# Minibinder design against a phage ABA sandwich domain

The target is the phage ABA sandwich domain-containing protein from Paenibacillus.

Target sequence: MTLTREEILLLPPGRKLDRWIQEHIFKWIPWAEQRGDYATVVYQKPGEREPYMRTQRWEEAKKRHTIIPYSEIDFLLHAVYGDEDWSAEISAAWRIVERLKTTMDVSVYTDGNGKYASECGRWTVDDCNTAPEAICKSALLAVLNL

Starting binder sequence: SKEKAKKILKLIEAFEKAAQQILKELEKAIKEGDEDEIEEAIENFESVFEIFLEILQEILNSQ

In silico complex, binder last:
């Protein structure tokens, strides 16, 4: 599915926005372990040999479950491991700033009315209730050129 | 609307199937005394349930 500017701006902070940050900004690769009538989703970070696994090794997971790209089974309910609270926690959101600061100007500011805004390059998102929300949304717009 | 009801029914059916599978995994882990697998099954259920609620909310808020 192709993301749109409207989709990003209207999506509330939460797991779906965080997933978009991980996949589009940090380029984490989502894998799915099929477990019959559901799947578990795990992430492989760039440069790592295997995705994060909670209780089993990657080699064991491959023996016990069918493992496919997440995009091939996104119609199933699934568990998710290894996601981060990008849109809820400023310490996580600041890692987005640290990643983007080498390629574009990044600012985070307030409007005097208790709302937050963030600018990543030429993309600005304002009127957010929190700084993590503003950072996540402006960063996504910038990276996706939307 | 009838379209929302159909989407909700499909979501509930998917959740019932996922929950049944997770319960089988939990039962097996308990029988084997595998504490790591018990914890994993519980966490899998929590995550699946949270995603179920998110999708349900999206359906309820849609036109």
């Amino acid at each position: 599915m192709t993301l749109t500017r409207e989709e990003i701006l209207l999506l509330p902070p939460g797991r779906k926005l965080d997933r978009w940050i991980q996949e589009h900004i940090f380029k984490w690769i989502p894998w799915a372990e099929q477990r019959g009538d559901y799947a578990t989703v795990v992430y492989q970070k760039p440069g790592e040999r295997e995705p994060y696994m909670r209780t089993q090794r990657w080699e064991e997971a491959k023996k016990r479950h069918t493992i496919i790209p997440y995009s091939e089974i996104d119609f199933l309910l699934h568990a998710v491991y290894g996601d981060e609270d990008w849109s809820a926690e400023i310490s996580a959101a600041w890692r987005i700033v640290e990643r983007l600061k080498t390629t574009m100007d990044v600012s985070v500011y307030t409007d005097g009315n208790g709302k937050y805004a963030s600018e990543c390059g030429r993309w600005t998102v304002d009127d957010c209730n929190t700084a993590p929300e503003a950072i996540c949304k402006s960063a996504l717009l910038a990276v996706l050129n939307l | 609307s009838k379209e929302k009801a159909k989407k909700i029914l499909k979501l509930i059916e998917a959740f019932e199937k996922a929950a049944q599978q997770i319960l089988k995994e939990l039962e097996k882990a308990i029988k084997e005394g595998d504490e790591d697998e018990i914890e994993e099954a519980i966490e899998n259920f929590e995550s699946v349930f949270e995603i179920f609620l998110e999708i349900l909310q999206e359906i309820l808020n849609s036109q």

All structures and effects described here are predicted, and none rests on a measurement.

## Helix 1 and the far end of helix 2

The first design introduces A14V, A18V and I22F into the starting binder, the initial reference. Per the model, these replacements probably impair recognition, and they are dropped. Originally, binder A14 rests against target L77, and A18 and I22 against target Y38. Larger side chains may crowd these contacts, but the variant cannot be placed reliably.

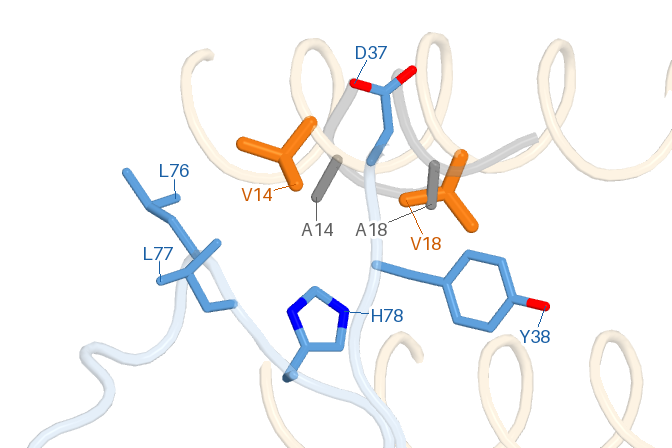
Binder A18V and A14V near target Y38 and L77, with old side chains gray, new ones orange and target residues blue. Only one of the repeated predictions is pictured each time, with dashes for its possible hydrogen bonds; the text goes by what most predictions agree on, which may be fewer bonds.

When E54K is applied, binding is expected to strengthen, and this design becomes the reference. Binder position 54 exchanges a salt bridge with target R15 for one with target D85. Target R15 also loses binder E50 but acquires E58 and I55, so the benefit may come from a wider rearrangement of charge pairs.

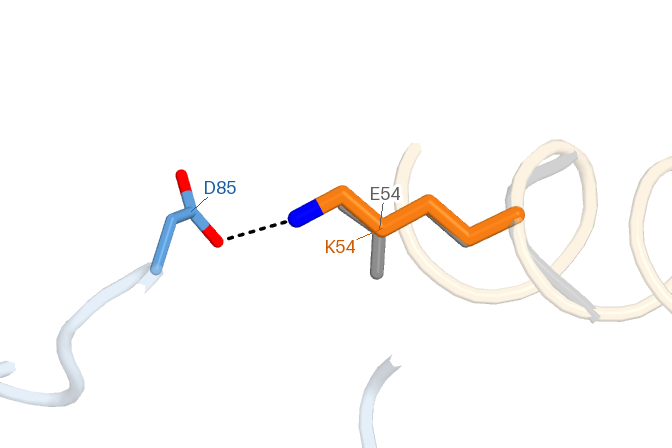
Binder E54K beside target D85, with the old binder laid onto the new pose.

## Around target Y38 and Y81

The predicted outcome for F15Y, N44Q and K54R, against the reference, is a large loss of binding. Binder N44 had hydrogen-bonded to target Y38 and Y81, and the longer glutamine may overshoot them. With no dependable structure, disruption of binder F15 at target L77 or binder K54 at target D85 is also possible.

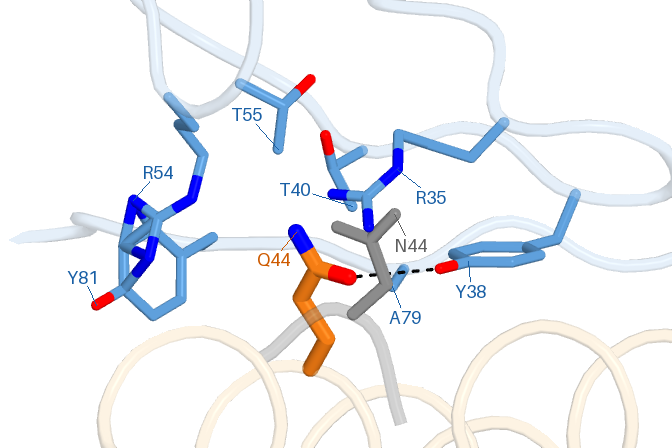
Binder N44Q among target Y38, A79 and Y81.

I read the prediction for A18V, I22A and E25H as a large loss for binding. All three original residues touch target Y38, and binder E25 also pairs with target R35. The new arrangement is unresolved, but alanine offers less hydrophobic surface than isoleucine, and histidine lacks glutamate's negative charge.

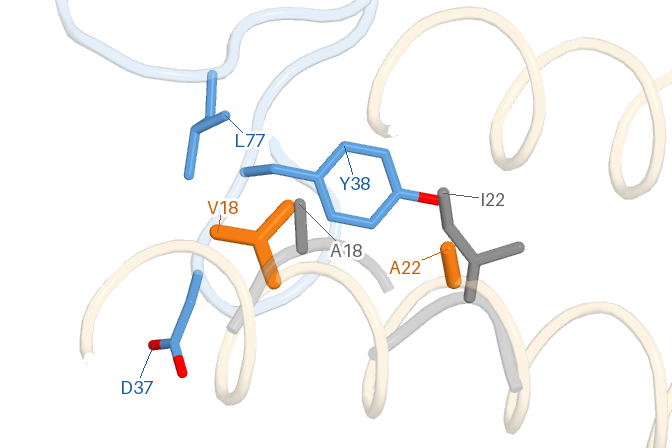
Binder A18V and I22A near target D37, Y38 and L77.

Relative to the reference, I22F alone greatly weakens the modelled association. The isoleucine lies against target Y38, whereas the phenylalanine design finds no convincing placement. A rigid aromatic ring is plausibly too bulky for this site.

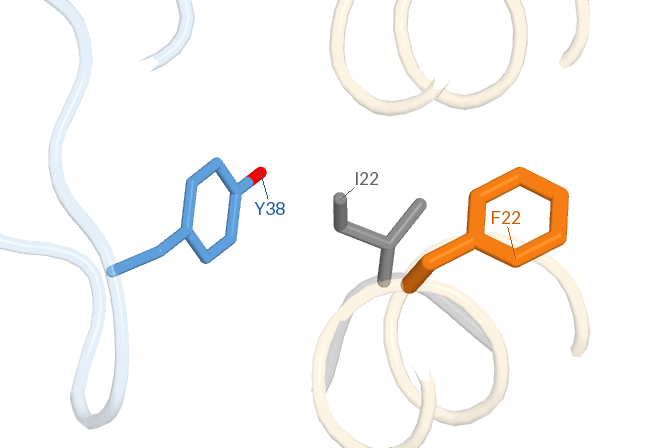
Binder I22F beside target Y38, with the variant laid onto the earlier pose.

Per the model, E43L, N44Q and S47I probably impair recognition severely. In the reference, binder E43 pairs with target R54, N44 bonds to target Y38 and Y81, and S47 to the backbone of target V80. Leucine and isoleucine side chains cannot make such polar contacts, although the uncertain geometry prevents a firm explanation.

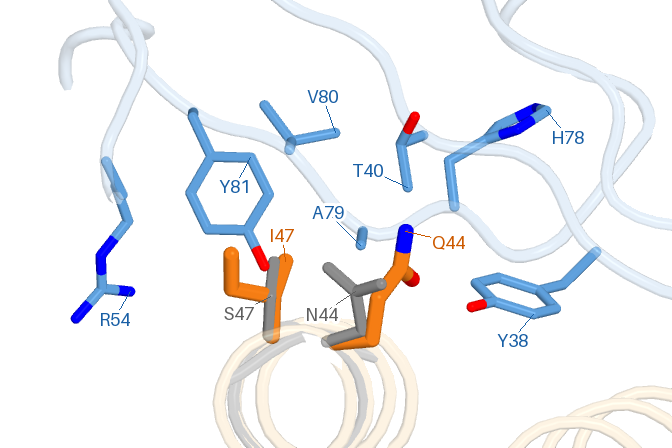
Binder N44Q and S47I, laid onto the earlier pose, near target Y38, V80 and Y81.

With A18G, Q21N and E25N, binding is expected to weaken sharply. All three original residues contact target Y38, and the latter two reach target R35. No trustworthy complex emerges; the shorter side chains may fall short of their partners, and glycine may loosen the helix.

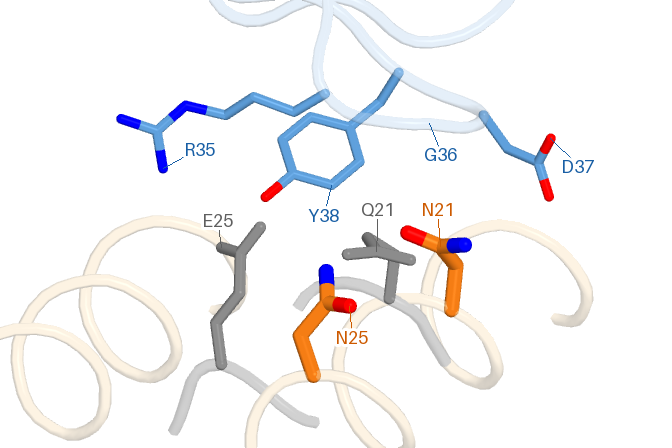
Binder Q21N and E25N facing target R35, G36, D37 and Y38.

## Target L77, H78 and the surrounding surface

The computed outcome for A14K, E43N and I51S is a gain in binding, and all three enter the reference. Binder I51 had leaned on target V80; S51 instead lies against target H78 and hydrogen-bonds to its backbone, which may suit a small hydroxyl. Binder K14 only grazes target D37 and L77, N43 gives up the salt bridge to target R54, and binder E37 now engages target T55. No single replacement can be credited.

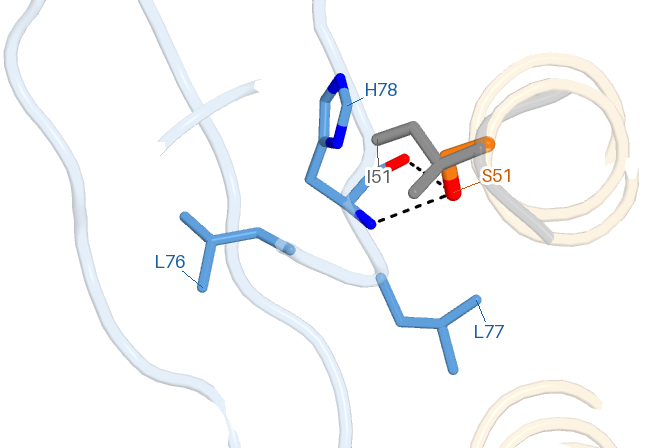
Binder I51S near target L76, L77 and H78, with the old binder laid onto the new pose.

In my reading, Q20K, N43E and S51N amount to a predicted loss for binding. Binder position 20 has no lasting contact either way, E43 recovers target R54, and N51 keeps the bond to target H78. These local contacts do not explain the loss, which may reflect binder A18 leaving target Y38 and binder E37 leaving target T55.

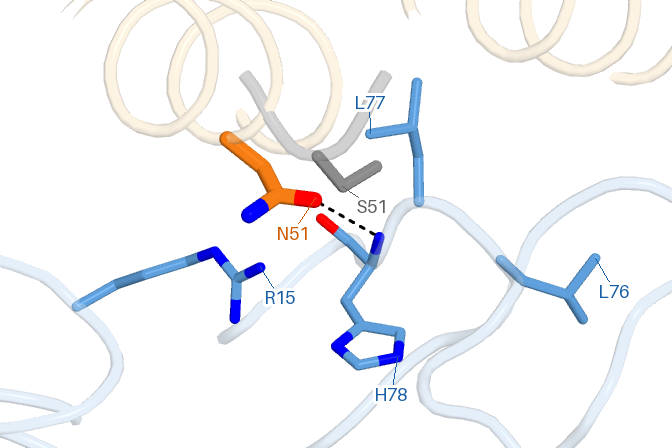
Binder S51N near target R15, L77 and H78.

Compared with the reference, A18K greatly weakens the predicted association. Like alanine, the lysine touches target Y38, and it also reaches target L77 and the D37 backbone. Binder K17, however, loses target D37, and binder E37 loses target T55. A long side chain here may shift the binder at a cost that its new contacts cannot repay.

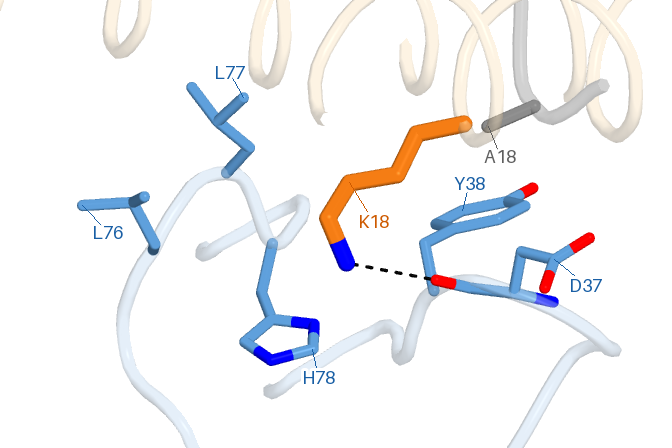
Binder A18K among target D37, Y38 and L77.

## The edges of the interface and the central strands

According to the model, A18V, E37D and E39R probably impair recognition severely. Binder V18 still meets target Y38, but binder V48 no longer does. The shortened binder D37 loses target T55, and binder R39 forfeits the salt bridge to target R54, whose charge it now shares. Any of these could contribute.

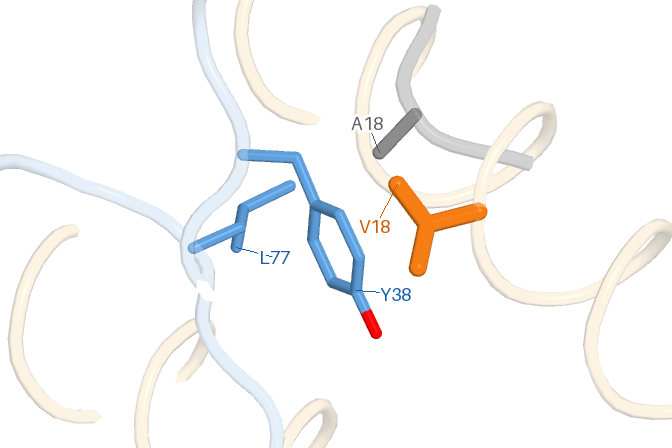
Binder A18V beside target Y38 and L77.

When K14A, E46K and S51D are applied, predicted binding falls steeply. Binder A14 settles against target L76, and position 46 remains without a stable partner. Binder D51 retains the bond to target H78 and adds a salt bridge to target R19, but a backbone hydrogen bond between binder V48 and target H78 disappears. Placing a carboxylate against hydrophobic target L77 may also be costly.

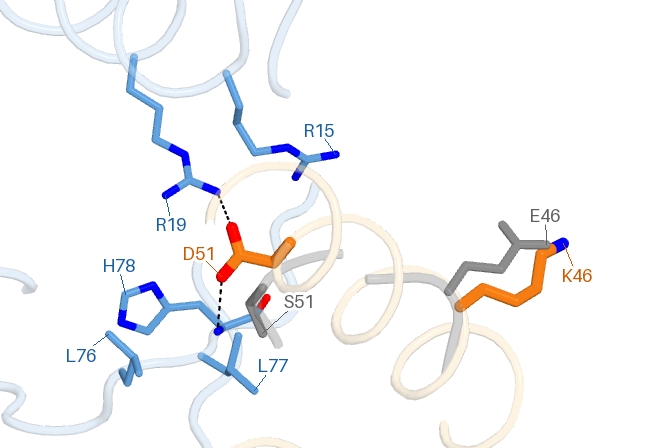
Binder S51D and E46K near target R15, R19, L77 and H78.

The modelled outcome for Q21N, N44D and S47A is a large loss of binding against the reference. Binder position 21 withdraws from target Y38, and position 44 shifts from target A79 to Y81. Binder A47 still touches target A79 but lacks the hydroxyl that bonded to the target V80 backbone. Binder E25 also loses its bond to target Y38, suggesting that the polar network depends on precise side-chain geometry.

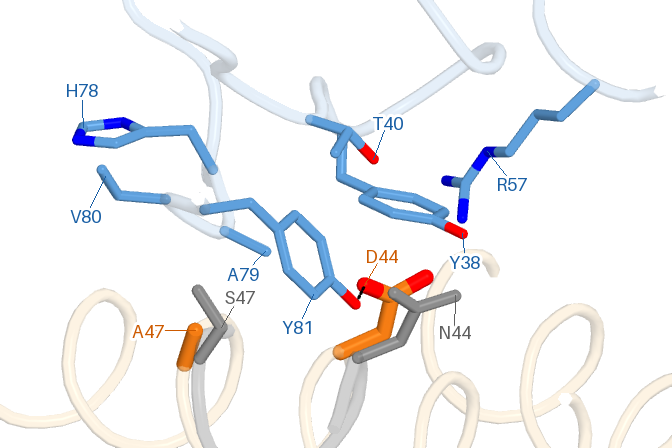
Binder N44D and S47A near target Y38, A79, V80 and Y81.

I take K54E, as computed, to be a large loss for binding. In this reference the lysine has no persistent partner, and the glutamate only brushes target R19. Binder E37 loses target T55 some distance away, but the local contacts leave the result unexplained.

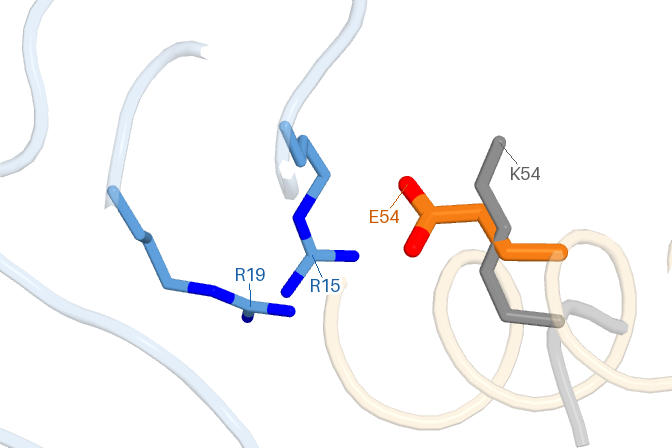
Binder K54E near target R15 and R19.

Relative to the reference, A18P, E25K and E40M greatly weaken the predicted association, and no reliable complex forms. Proline may distort helix 1 beside target Y38. Lysine reverses a charge that paired with target R35, and methionine cannot reproduce the polar bonds of binder E40 with target R54 and T55.

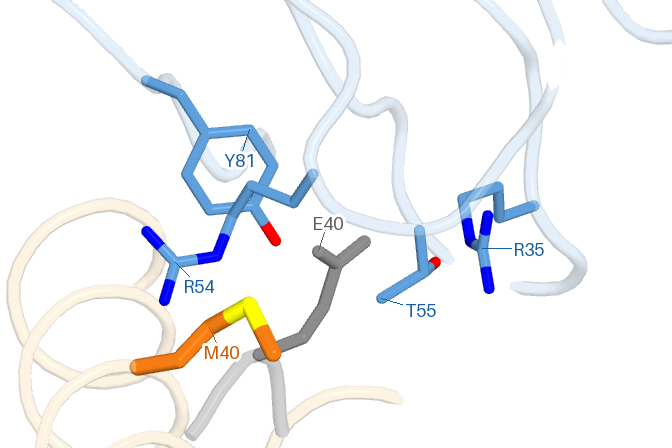
Binder E40M among target R35, R54, T55 and Y81.

## The target segments around F75 and D37

Per the model, K10E, K54E and I55L probably enhance recognition, and this design becomes the reference. Binder I55 had only skimmed target residues 74 to 77, whereas L55 nestles against the hydrophobic F75 and L77. Binder E54 now pairs with target R19, despite the like charge of target D74 nearby, and binder E58 pairs with target K16. Binder position 10 still has no regular contact. Because K54E alone is unfavorable, its companions appear to compensate, perhaps through leucine's better fit, though neither is tested alone.

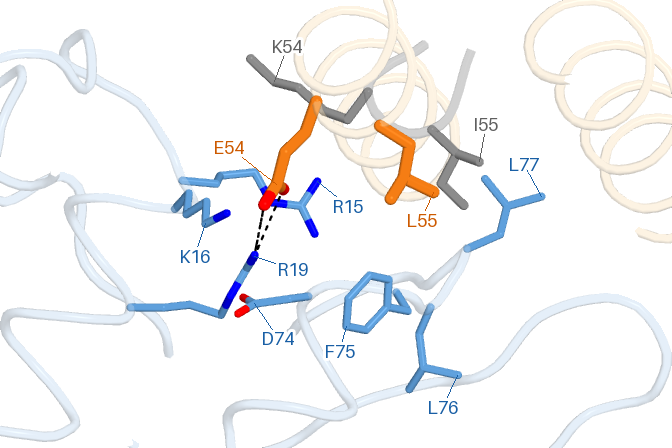
Binder I55L and K54E near target R19, D74, F75 and L77.

With A18V, Q21S and L55I, binding is expected to weaken greatly. Binder V18 keeps target Y38 but loses D37, while S21 bonds to target D37 without glutamine's reach to R35 and Y38. Binder I55 meets target L76 in place of F75 and L77. The bonds from binder S51 to target H78 and binder E54 to target R19 also vanish, suggesting that the binder sits differently.

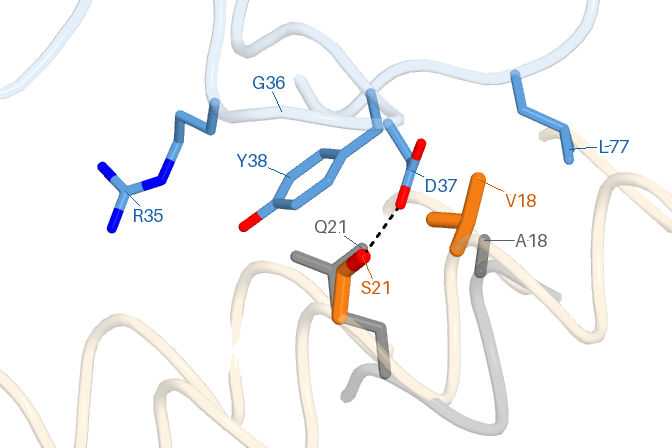
Binder Q21S and A18V near target R35, D37 and Y38.

## The interface as a whole

The best design overall carries K10E, A14K, E43N, I51S and I55L, with position 54 back at its original glutamate. It is predicted to bind far better than the start, and its interface is modelled with confidence.

Final binder sequence: SKEKAKKILELIEKFEKAAQQILKELEKAIKEGDEDEIEEAINNFESVFESFLELLQEILNSQ

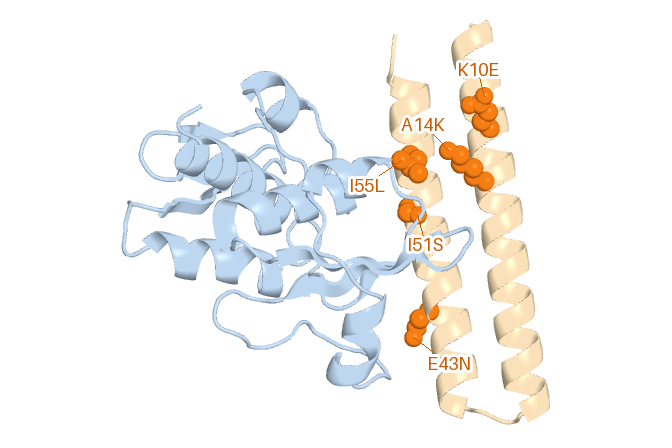
The final complex, with the target pale blue, the binder pale orange and side chains that differ from the start as orange spheres.

The predictions favor a close fit around target Y38, supplied by binder A18, Q21, I22, E25, N44 and V48. The clearest evidence, from single replacements, supports a small alanine over lysine at position 18 and an aliphatic isoleucine over phenylalanine at 22. Combined replacements suggest keeping the long polar side chains at 21 and 25 and the asparagine at 44.

Along helix 2, the favored design uses small serines at 47 and 51 to bond with the backbone of target V80 and H78, and leucine at 55 to cover target F75 and L77. Glutamates at 39 and 40 face target R54, and those at 54 and 58 face target R19 and K16, although the preferred charge at binder position 54 depends on the accompanying replacements.

The predictions disfavor added bulk at binder positions 18 and 22 and, less certainly, removal of the hydroxyl at 47 or charge reversal opposite target R35 and R54. They also caution against adding a hydrogen bond or salt bridge at the expense of contacts already in place.